The target is the protein component of ribonuclease P from Actinomycetota, possibly just one domain of it.

Target sequence: MTRSCTVVALSSKKSFRRLTETGDRARSRSLSLVYRLDDSLDTINVAYSVGKKVGKAVIRNKVKRRLRSLVREHSNQMPNGDYLVMVSPKVVDRRFTELRDEMRAILPLGAGRGYGDGELDV

Starting nanobody binder, numbered sequentially along the chain: QVQLQESGGGLVQPGGSLRLSCAASGTSVSKNPMGWYRQAPGKERELVASIMIAGNKNYAESVEGRFTISRDNVKNTLYLQMNSLKPEDTAMYYCRDLLTQSWGQGTQVTVSS

Predicted starting complex, target first:
């Protein structure tokens, strides 16, 4: 694997506020995304919001773990910037492969850094 | 060396329609996530519509149901069909390649009676 893109937690209050106030939005059936692309950054900064309406803590932690796995899976195709991944309660009814399809539908993915394709067919 | 060239803007009456085009070179509208943004005088540039490489389309609430983003992979061109235009849609419209974060030069849309 030629890369492991640096995915870090979005923890700065200033960055989070800027993201939620000025970020671009994308939605799917059970996911919502706010993002602010910034090629001056060296990282992909991600926060996850899994609200209490999704379920009890064990369910929310499972959902969050799935989201982290999917972001890591696609990180080499994501532009640098700040990202907030949110879910609706519908997320509990999604199989992992369906959630992967939703994530691919809302992330601003390219064909990978340095190459034109290989991983995505559209 | 990504180049994005918008066209199709102009003056139109309220309720009218326009189709914006963005001819791309040095990138692929089918292999990169693409967006249309607009900027009215004195306001920040805002996302109007985006299309991701899997084909998912996203719209600002203010234009949903009236605007349609699409692409033609053969012509390597991104489109924005704008129907039921309102004076509030008056702005400079920009094409953007979201992966490379490249911008076009913009095309003016003016909705006025």
């Amino acid at each position: 694997m030629t890369r492991s893109c640096t995915v870090v937690a979005l923890s700065s209050k200033k960055s989070f506020r800027r993201l939620t106030e000025t970020g671009d939005r994308a939605r799917s059936r059970s996911l919502s995304l706010v993002y602010r692309l910034d090629d001056s950054l060296d990282t992909i900064n991600v926060a996850y919001s899994v609200g209490k309406k999704v379920g009890k803590a064990v369910i929310r932690n499972k959902v969050k773990r799935r989201l982290r796995s999917l972001v890591r899976e696609h990180s080499n195709q994501m532009p640098n910037g700040d990202y907030l991944v949110m879910v609706s309660p519908k997320v509990v009814d999604r199989r992992f492969t369906e959630l992967r399809d939703e994530m691919r539908a809302i992330l601003p993915l390219g064909a990978g850094r340095g190459y034109g394709d290989g991983e995505l067919d559209v | 060396q990504v180049q994005l060239q918008e066209s199709g803007g102009g003056l139109v009456q309220p309720g009218g329609s326009l189709r914006l085009s963005c001819a791309a070179s040095g990138t692929s509208v089918s292999k990169n996530p693409m967006g249309w943004y607009r900027q009215a005088p004195g306001k920040e540039r805002e996302l109007v519509a985006s299309i991701m490489i899997a084909g998912n389309k996203n719209y600002a609430e203010s234009v949903e149901g009236r605007f349609t983003i699409s692409r033609d992979n053969v012509k390597n061109t991104l489109y924005l069909q704008m129907n039921s235009l309102k004076p509030e849609d008056t702005a400079m419209y920009y094409c953007r390649d979201l992966l490379t974060q490249s911008w076009g030069q913009g095309t003016q849309v003016t909705v006025s009676s």

All structures and binding outcomes here are computed predictions, not measurements.

The binder's Asn58, in CDR2, rests on the target's Ala26 and hydrogen-bonds to the Arg27 backbone. Does changing asparagine 58 to arginine reduce the binder's hold? Yes, the predicted hold is greatly reduced, and no reliable pose emerges. The added positive charge may be unwelcome near the target's Arg25 and Arg27. The starting sequence remains the best design so far.

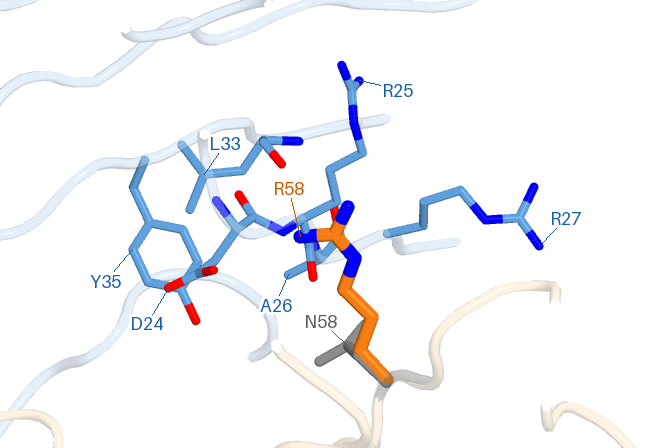
Asparagine 58 to arginine, overlaid on the earlier pose near target Arg25, Ala26 and Arg27, with the old side chain gray, the new one orange and target residues blue. The close-ups each come from a single predicted structure, whose polar contacts are dashed; the text counts only contacts that most of the models share.

What is the binding outcome of isoleucine 53 to valine, at a CDR2 position touching the target's Leu109? A predicted reduction. Valine meets Gly110 instead, and being a carbon shorter, it probably gives up useful hydrophobic contact with the leucine.

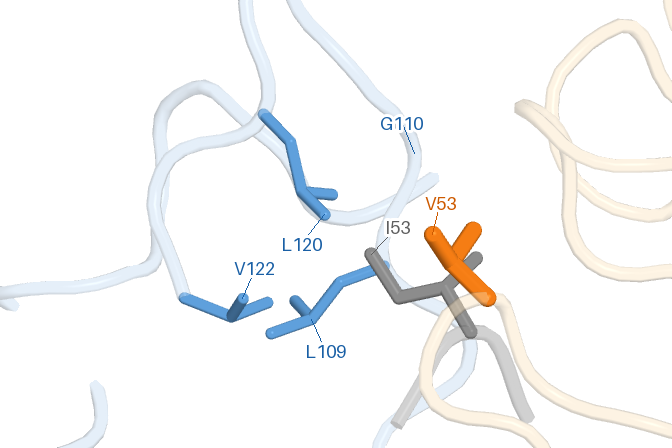
Isoleucine 53 to valine, beside target Leu109 and Gly110.

In CDR1, Lys31 only grazes the target's Gly110 and Ala111. What would you predict for lysine 31 to valine? Probably weaker engagement. Valine brushes the same residues and Leu109, so the contacts offer little explanation.

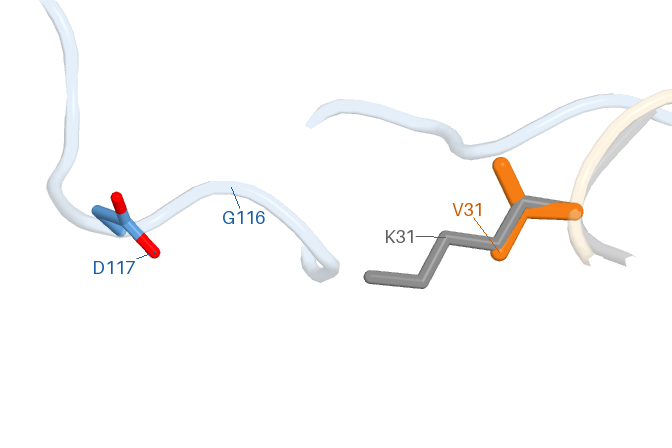
Lysine 31 to valine, with target Gly116 and Asp117.

Met52 of CDR2 nestles against the target's Tyr35, Ala105, Leu107 and Pro108. Could methionine 52 to tryptophan give a tighter hold? No, a far looser one is predicted, with no dependable pose. The rigid double ring probably cannot fit where the flexible methionine does.

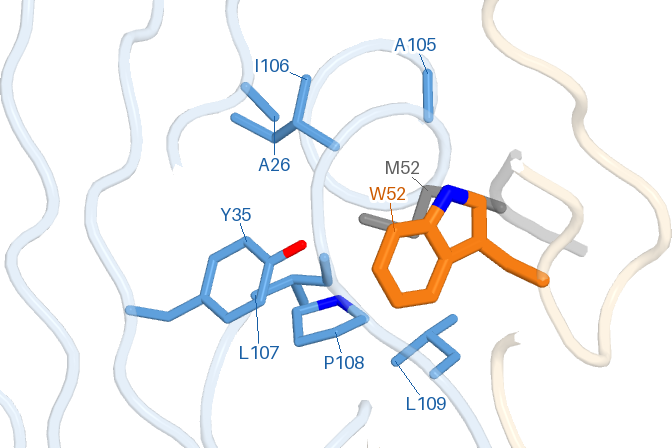
Methionine 52 to tryptophan, among target Tyr35 and Ala105 through Leu109.

Ser30 in CDR1 makes no lasting contact with the target. Does serine 30 to threonine weaken the hold? No, the predicted hold becomes firmer, and this variant is now the best design so far. Threonine makes no lasting contact either, so any benefit is presumably indirect, perhaps through the loop's shape.

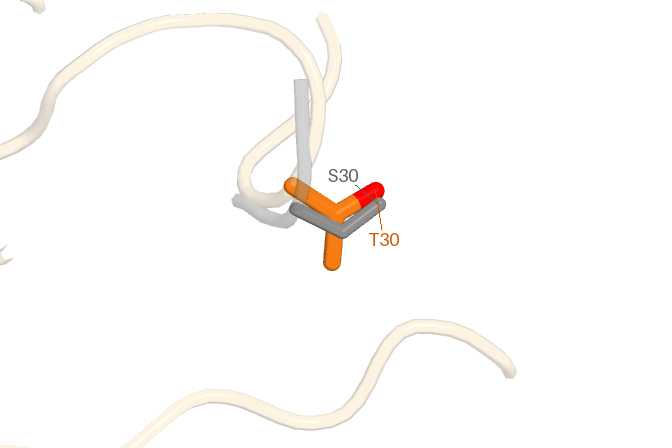
Serine 30 to threonine, with no target residue near enough to draw.

What comes of proline 33 to tyrosine, where CDR1 lies against the target's Pro108 and Leu109? A large reduction in predicted binding. The variant finds no convincing pose, suggesting too little room for an aromatic ring.

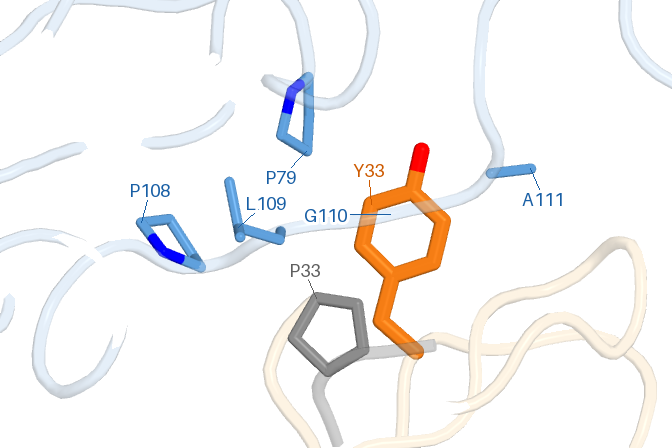
Proline 33 to tyrosine, near target Pro108, Leu109 and Gly110.

In the best design so far, Ile53 touches the target's Leu109 and Gly110. What consequence would you expect from isoleucine 53 to alanine? Probably weaker engagement. Alanine keeps Gly110 and forms a backbone hydrogen bond with Leu109 but no longer packs against it, while the binder's Met52 loses Ala105 and Ile106. As with valine, a shorter side chain seems to cover too little.

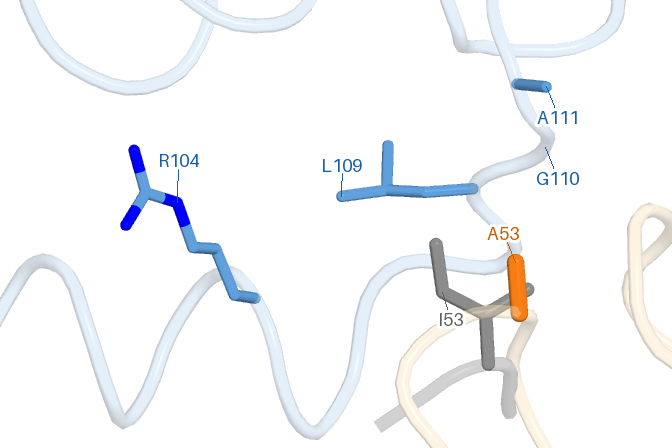
Isoleucine 53 to alanine, beside target Leu109 and Gly110.

Leu98 in CDR3 leans on the target's Leu37 and Pro108. Could leucine 98 to serine tighten the hold? No, the modelled hold is looser. The pose shifts, with serine hydrogen-bonding to the target's Asp24 and the binder's Arg96 forming a salt bridge to it, while CDR1 loses contacts with Leu109 and Ala111. The new polar bonds apparently cannot make up for the lost nonpolar packing.

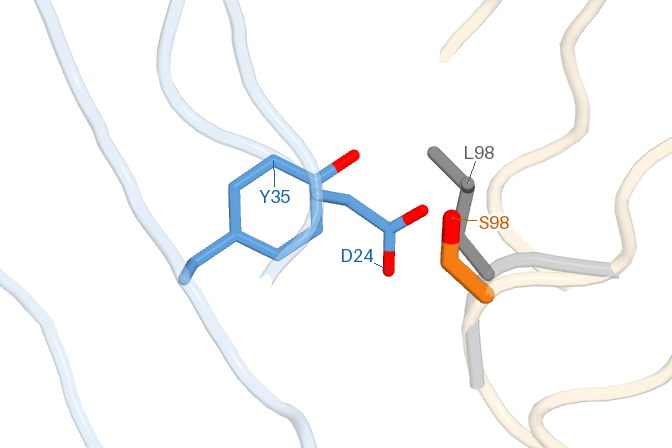
Leucine 98 to serine, with the old binder overlaid on the new pose, near target Asp24 and Tyr35.

Met52 now contacts the target's Tyr35 and the stretch from Ala105 to Pro108. Does methionine 52 to valine reduce the hold? Yes, the predicted hold drops sharply. Valine only skims that stretch, and the binder's Asn56 loses its hydrogen bond to Ala105. A short, branched side chain probably cannot reach far enough.

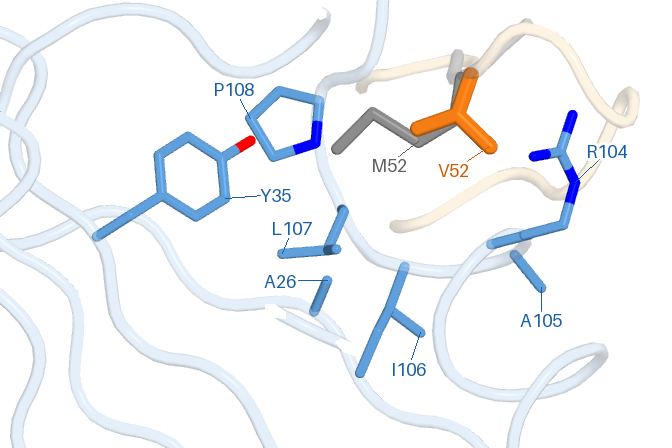
Methionine 52 to valine, facing target Tyr35 and Arg104 through Pro108.

What is the binding outcome of proline 33 to threonine, next to the target's Pro108 and Leu109? A computed reduction. Threonine keeps Pro108 and adds hydrogen bonds to the Leu109 backbone, but the binder's Met52 loses Tyr35, Leu107 and Pro108. The branched side chain may disturb that neighboring packing.

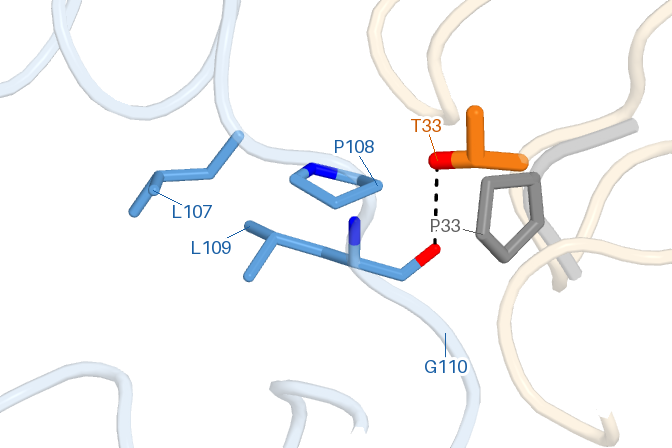
Proline 33 to threonine, beside target Pro108 and Leu109.

Leu99 in CDR3 rests on the target's Gly110. What would you predict for leucine 99 to tyrosine? Probably stronger engagement, so this replacement joins Thr30 in the best design so far. Tyrosine spreads across Gln77, Pro79 and Gly110 and hydrogen-bonds to the Gly112 backbone, while the binder's Asn32 gains a bond to Ala111. The broad ring likely covers surface that leucine left open.

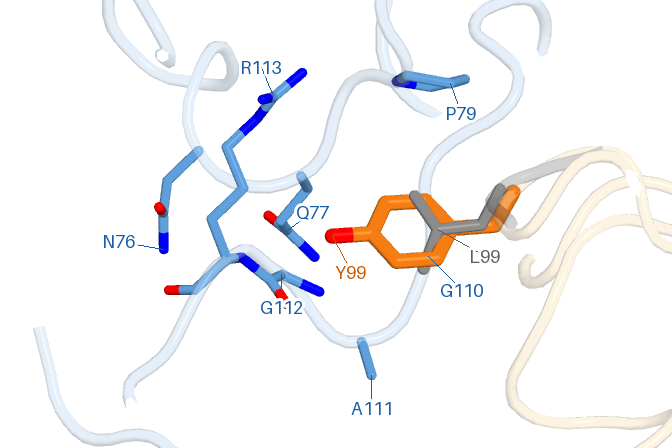
Leucine 99 to tyrosine, among target Gln77, Pro79, Gly110 and Gly112.

Arg96 in CDR3 makes only glancing contact with the target's Asp24 and Leu37. Could arginine 96 to tyrosine give a tighter hold? No, a much looser one is expected. Tyrosine has no persistent target contact, and the binder's Asn58 loses its bond to Arg27. Positive charge near Asp24 may matter, though the contacts hardly explain so large a loss.

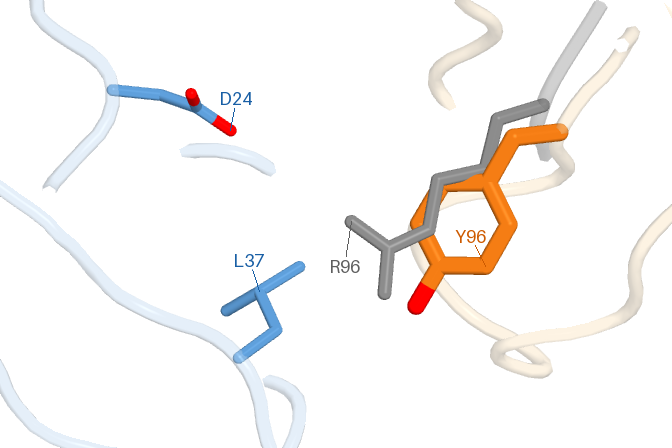
Arginine 96 to tyrosine, near target Asp24 and Leu37.

Does leucine 98 to glycine, at a position now resting on the target's Leu37, loosen the hold? Yes, the predicted hold is much reduced. Glycine scarcely reaches Leu37 or Pro79, and the binder's Gln101 loses a hydrogen bond to Asn80. Together with the serine variant, this suggests a need for nonpolar bulk, and glycine may also slacken the loop.

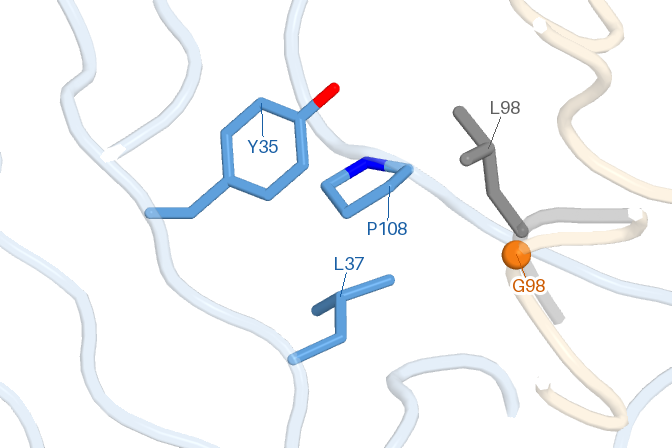
Leucine 98 to glycine, near target Tyr35, Leu37 and Pro108.

What comes of methionine 52 to leucine, against the target's Tyr35 and Ala105 through Pro108? A large predicted reduction. Leucine retains only Ile106, and the binder's Asn32, Asn56 and Asn58 each lose a hydrogen bond to the target backbone. With tryptophan and valine also faring badly, methionine's slender, unbranched shape seems to matter more than hydrophobicity alone.

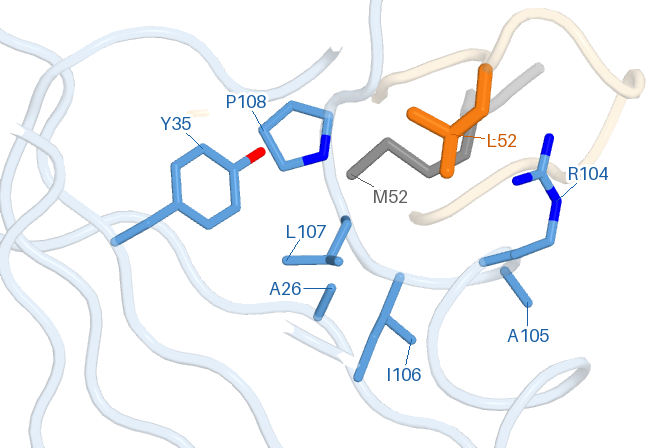
Methionine 52 to leucine, facing target Tyr35 and Ala105 through Pro108.

Pro33 still sits against the target's Pro108 and Leu109. What consequence would you expect from proline 33 to alanine? Probably stronger engagement, and the replacement is carried into the best design so far. Alanine keeps Pro108 and forms a backbone hydrogen bond with Leu109, while the binder's Asn32, Tyr99 and Gln101 gain contacts. Unlike proline, alanine has a backbone NH to donate. Threonine has one too, so alanine's advantage probably lies in offering it without crowding its neighbors.

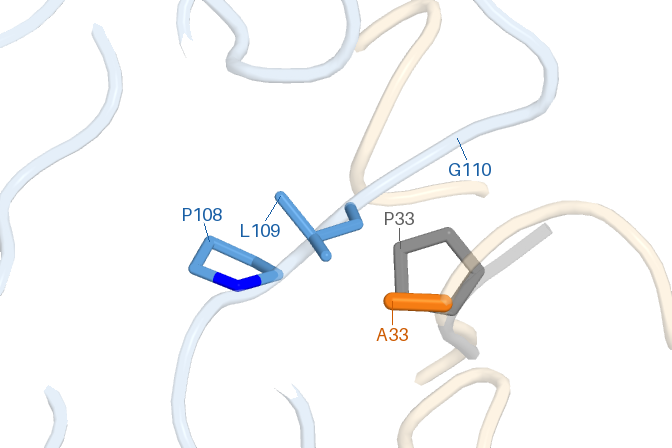
Proline 33 to alanine, beside target Pro108, Leu109 and Gly110.

Gly26 in CDR1 just brushes the target's Leu120. Could glycine 26 to asparagine tighten the hold? No, the predicted hold stays similar, and glycine is kept. Asparagine finds no steady partner, as might be expected at the fringe of an interface.

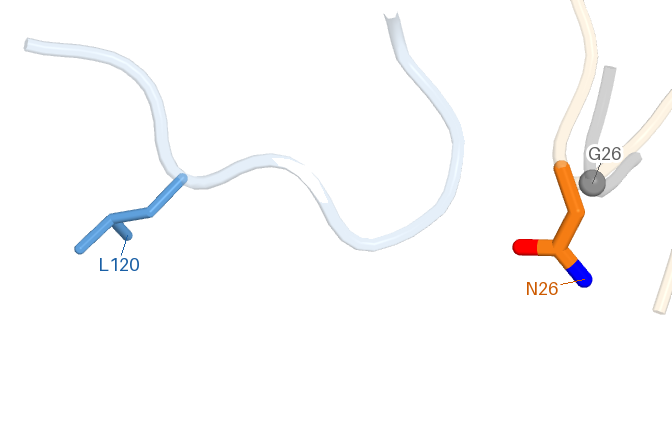
Glycine 26 to asparagine, near target Leu120.

Tyr99 now lies against the target's Arg3, Gln77, Met78, Leu109, Gly110 and Gly112, and hydrogen-bonds to the backbones of Asn76 and Gly112. Does tyrosine 99 to phenylalanine reduce the hold? No, the computed hold is essentially unaffected, and tyrosine stays. Phenylalanine preserves the packing without those bonds, suggesting that the ring does most of the work.

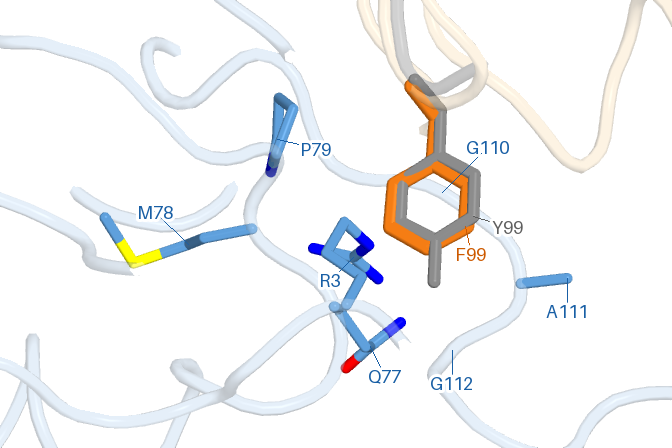
Tyrosine 99 to phenylalanine, among target Arg3, Gln77, Met78, Gly110 and Gly112.

What is the binding outcome of asparagine 58 to tyrosine, which replaces a residue touching the target's Ala26 and bonded to the Arg27 backbone? No meaningful predicted shift, so asparagine remains. Tyrosine covers Ala26, Arg27, Ala105 and Ile106 and bonds to the Ala105 backbone. However, the binder's Asn56 loses its bonds to Arg27 and Ala105, and Met52 loses Ile106, so gains and losses may cancel. Since a large neutral residue is tolerated, charge is the likelier cause of arginine's poor showing.

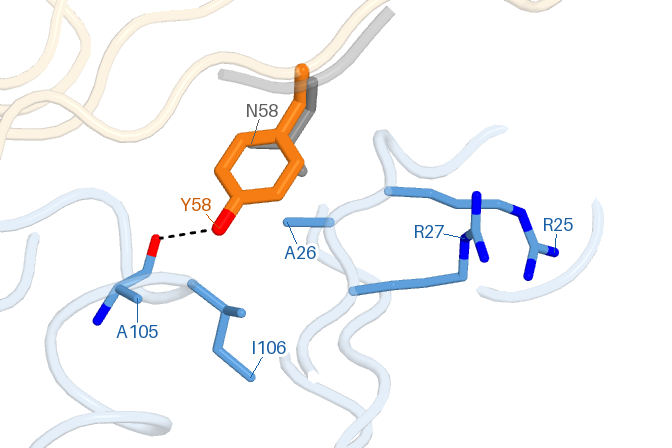
Asparagine 58 to tyrosine, near target Ala26, Arg27, Ala105 and Ile106.

The best design overall combines serine 30 to threonine, leucine 99 to tyrosine and proline 33 to alanine. It is predicted to bind far better than the starting nanobody, with a confidently modelled interface.

Final sequence: QVQLQESGGGLVQPGGSLRLSCAASGTSVTKNAMGWYRQAPGKERELVASIMIAGNKNYAESVEGRFTISRDNVKNTLYLQMNSLKPEDTAMYYCRDLYTQSWGQGTQVTVSS

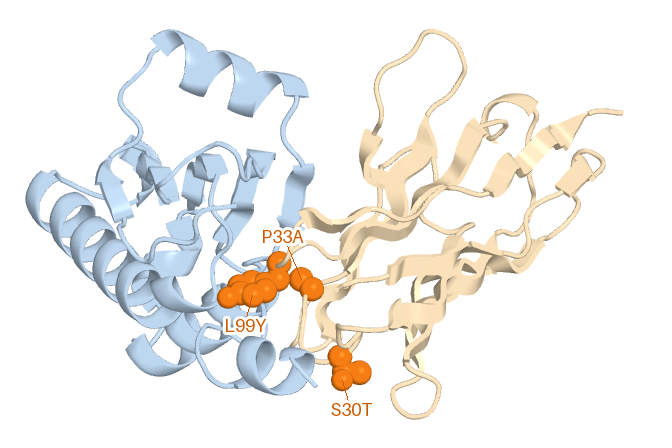
The final complex, with the target pale blue, the binder pale orange and the side chains that differ from the start as orange spheres.

So what does this target want from a binder? The predictions favor close nonpolar packing around its Tyr35, Leu37 and Ala105 through Gly110, edged with hydrogen bonds to its backbone. On the binder, that means flexible methionine at 52, isoleucine at 53, leucine at 98, an aromatic ring at 99 and a small residue with a free backbone NH, alanine, at 33. They also favor Thr30, Lys31 and Arg96, for less evident reasons, and accept neutral asparagine or tyrosine at 58. Of the binder positions never varied, Tyr37 and Leu47 meet the target's Asp24, while Asn32, Asn56 and Gln101 bond to its backbone.

The predictions argue against bulky or branched side chains at 33 and 52, smaller ones at 53 and 98, and arginine at 58. In these models, an extra hydrogen bond does not repay the loss of well-fitted packing.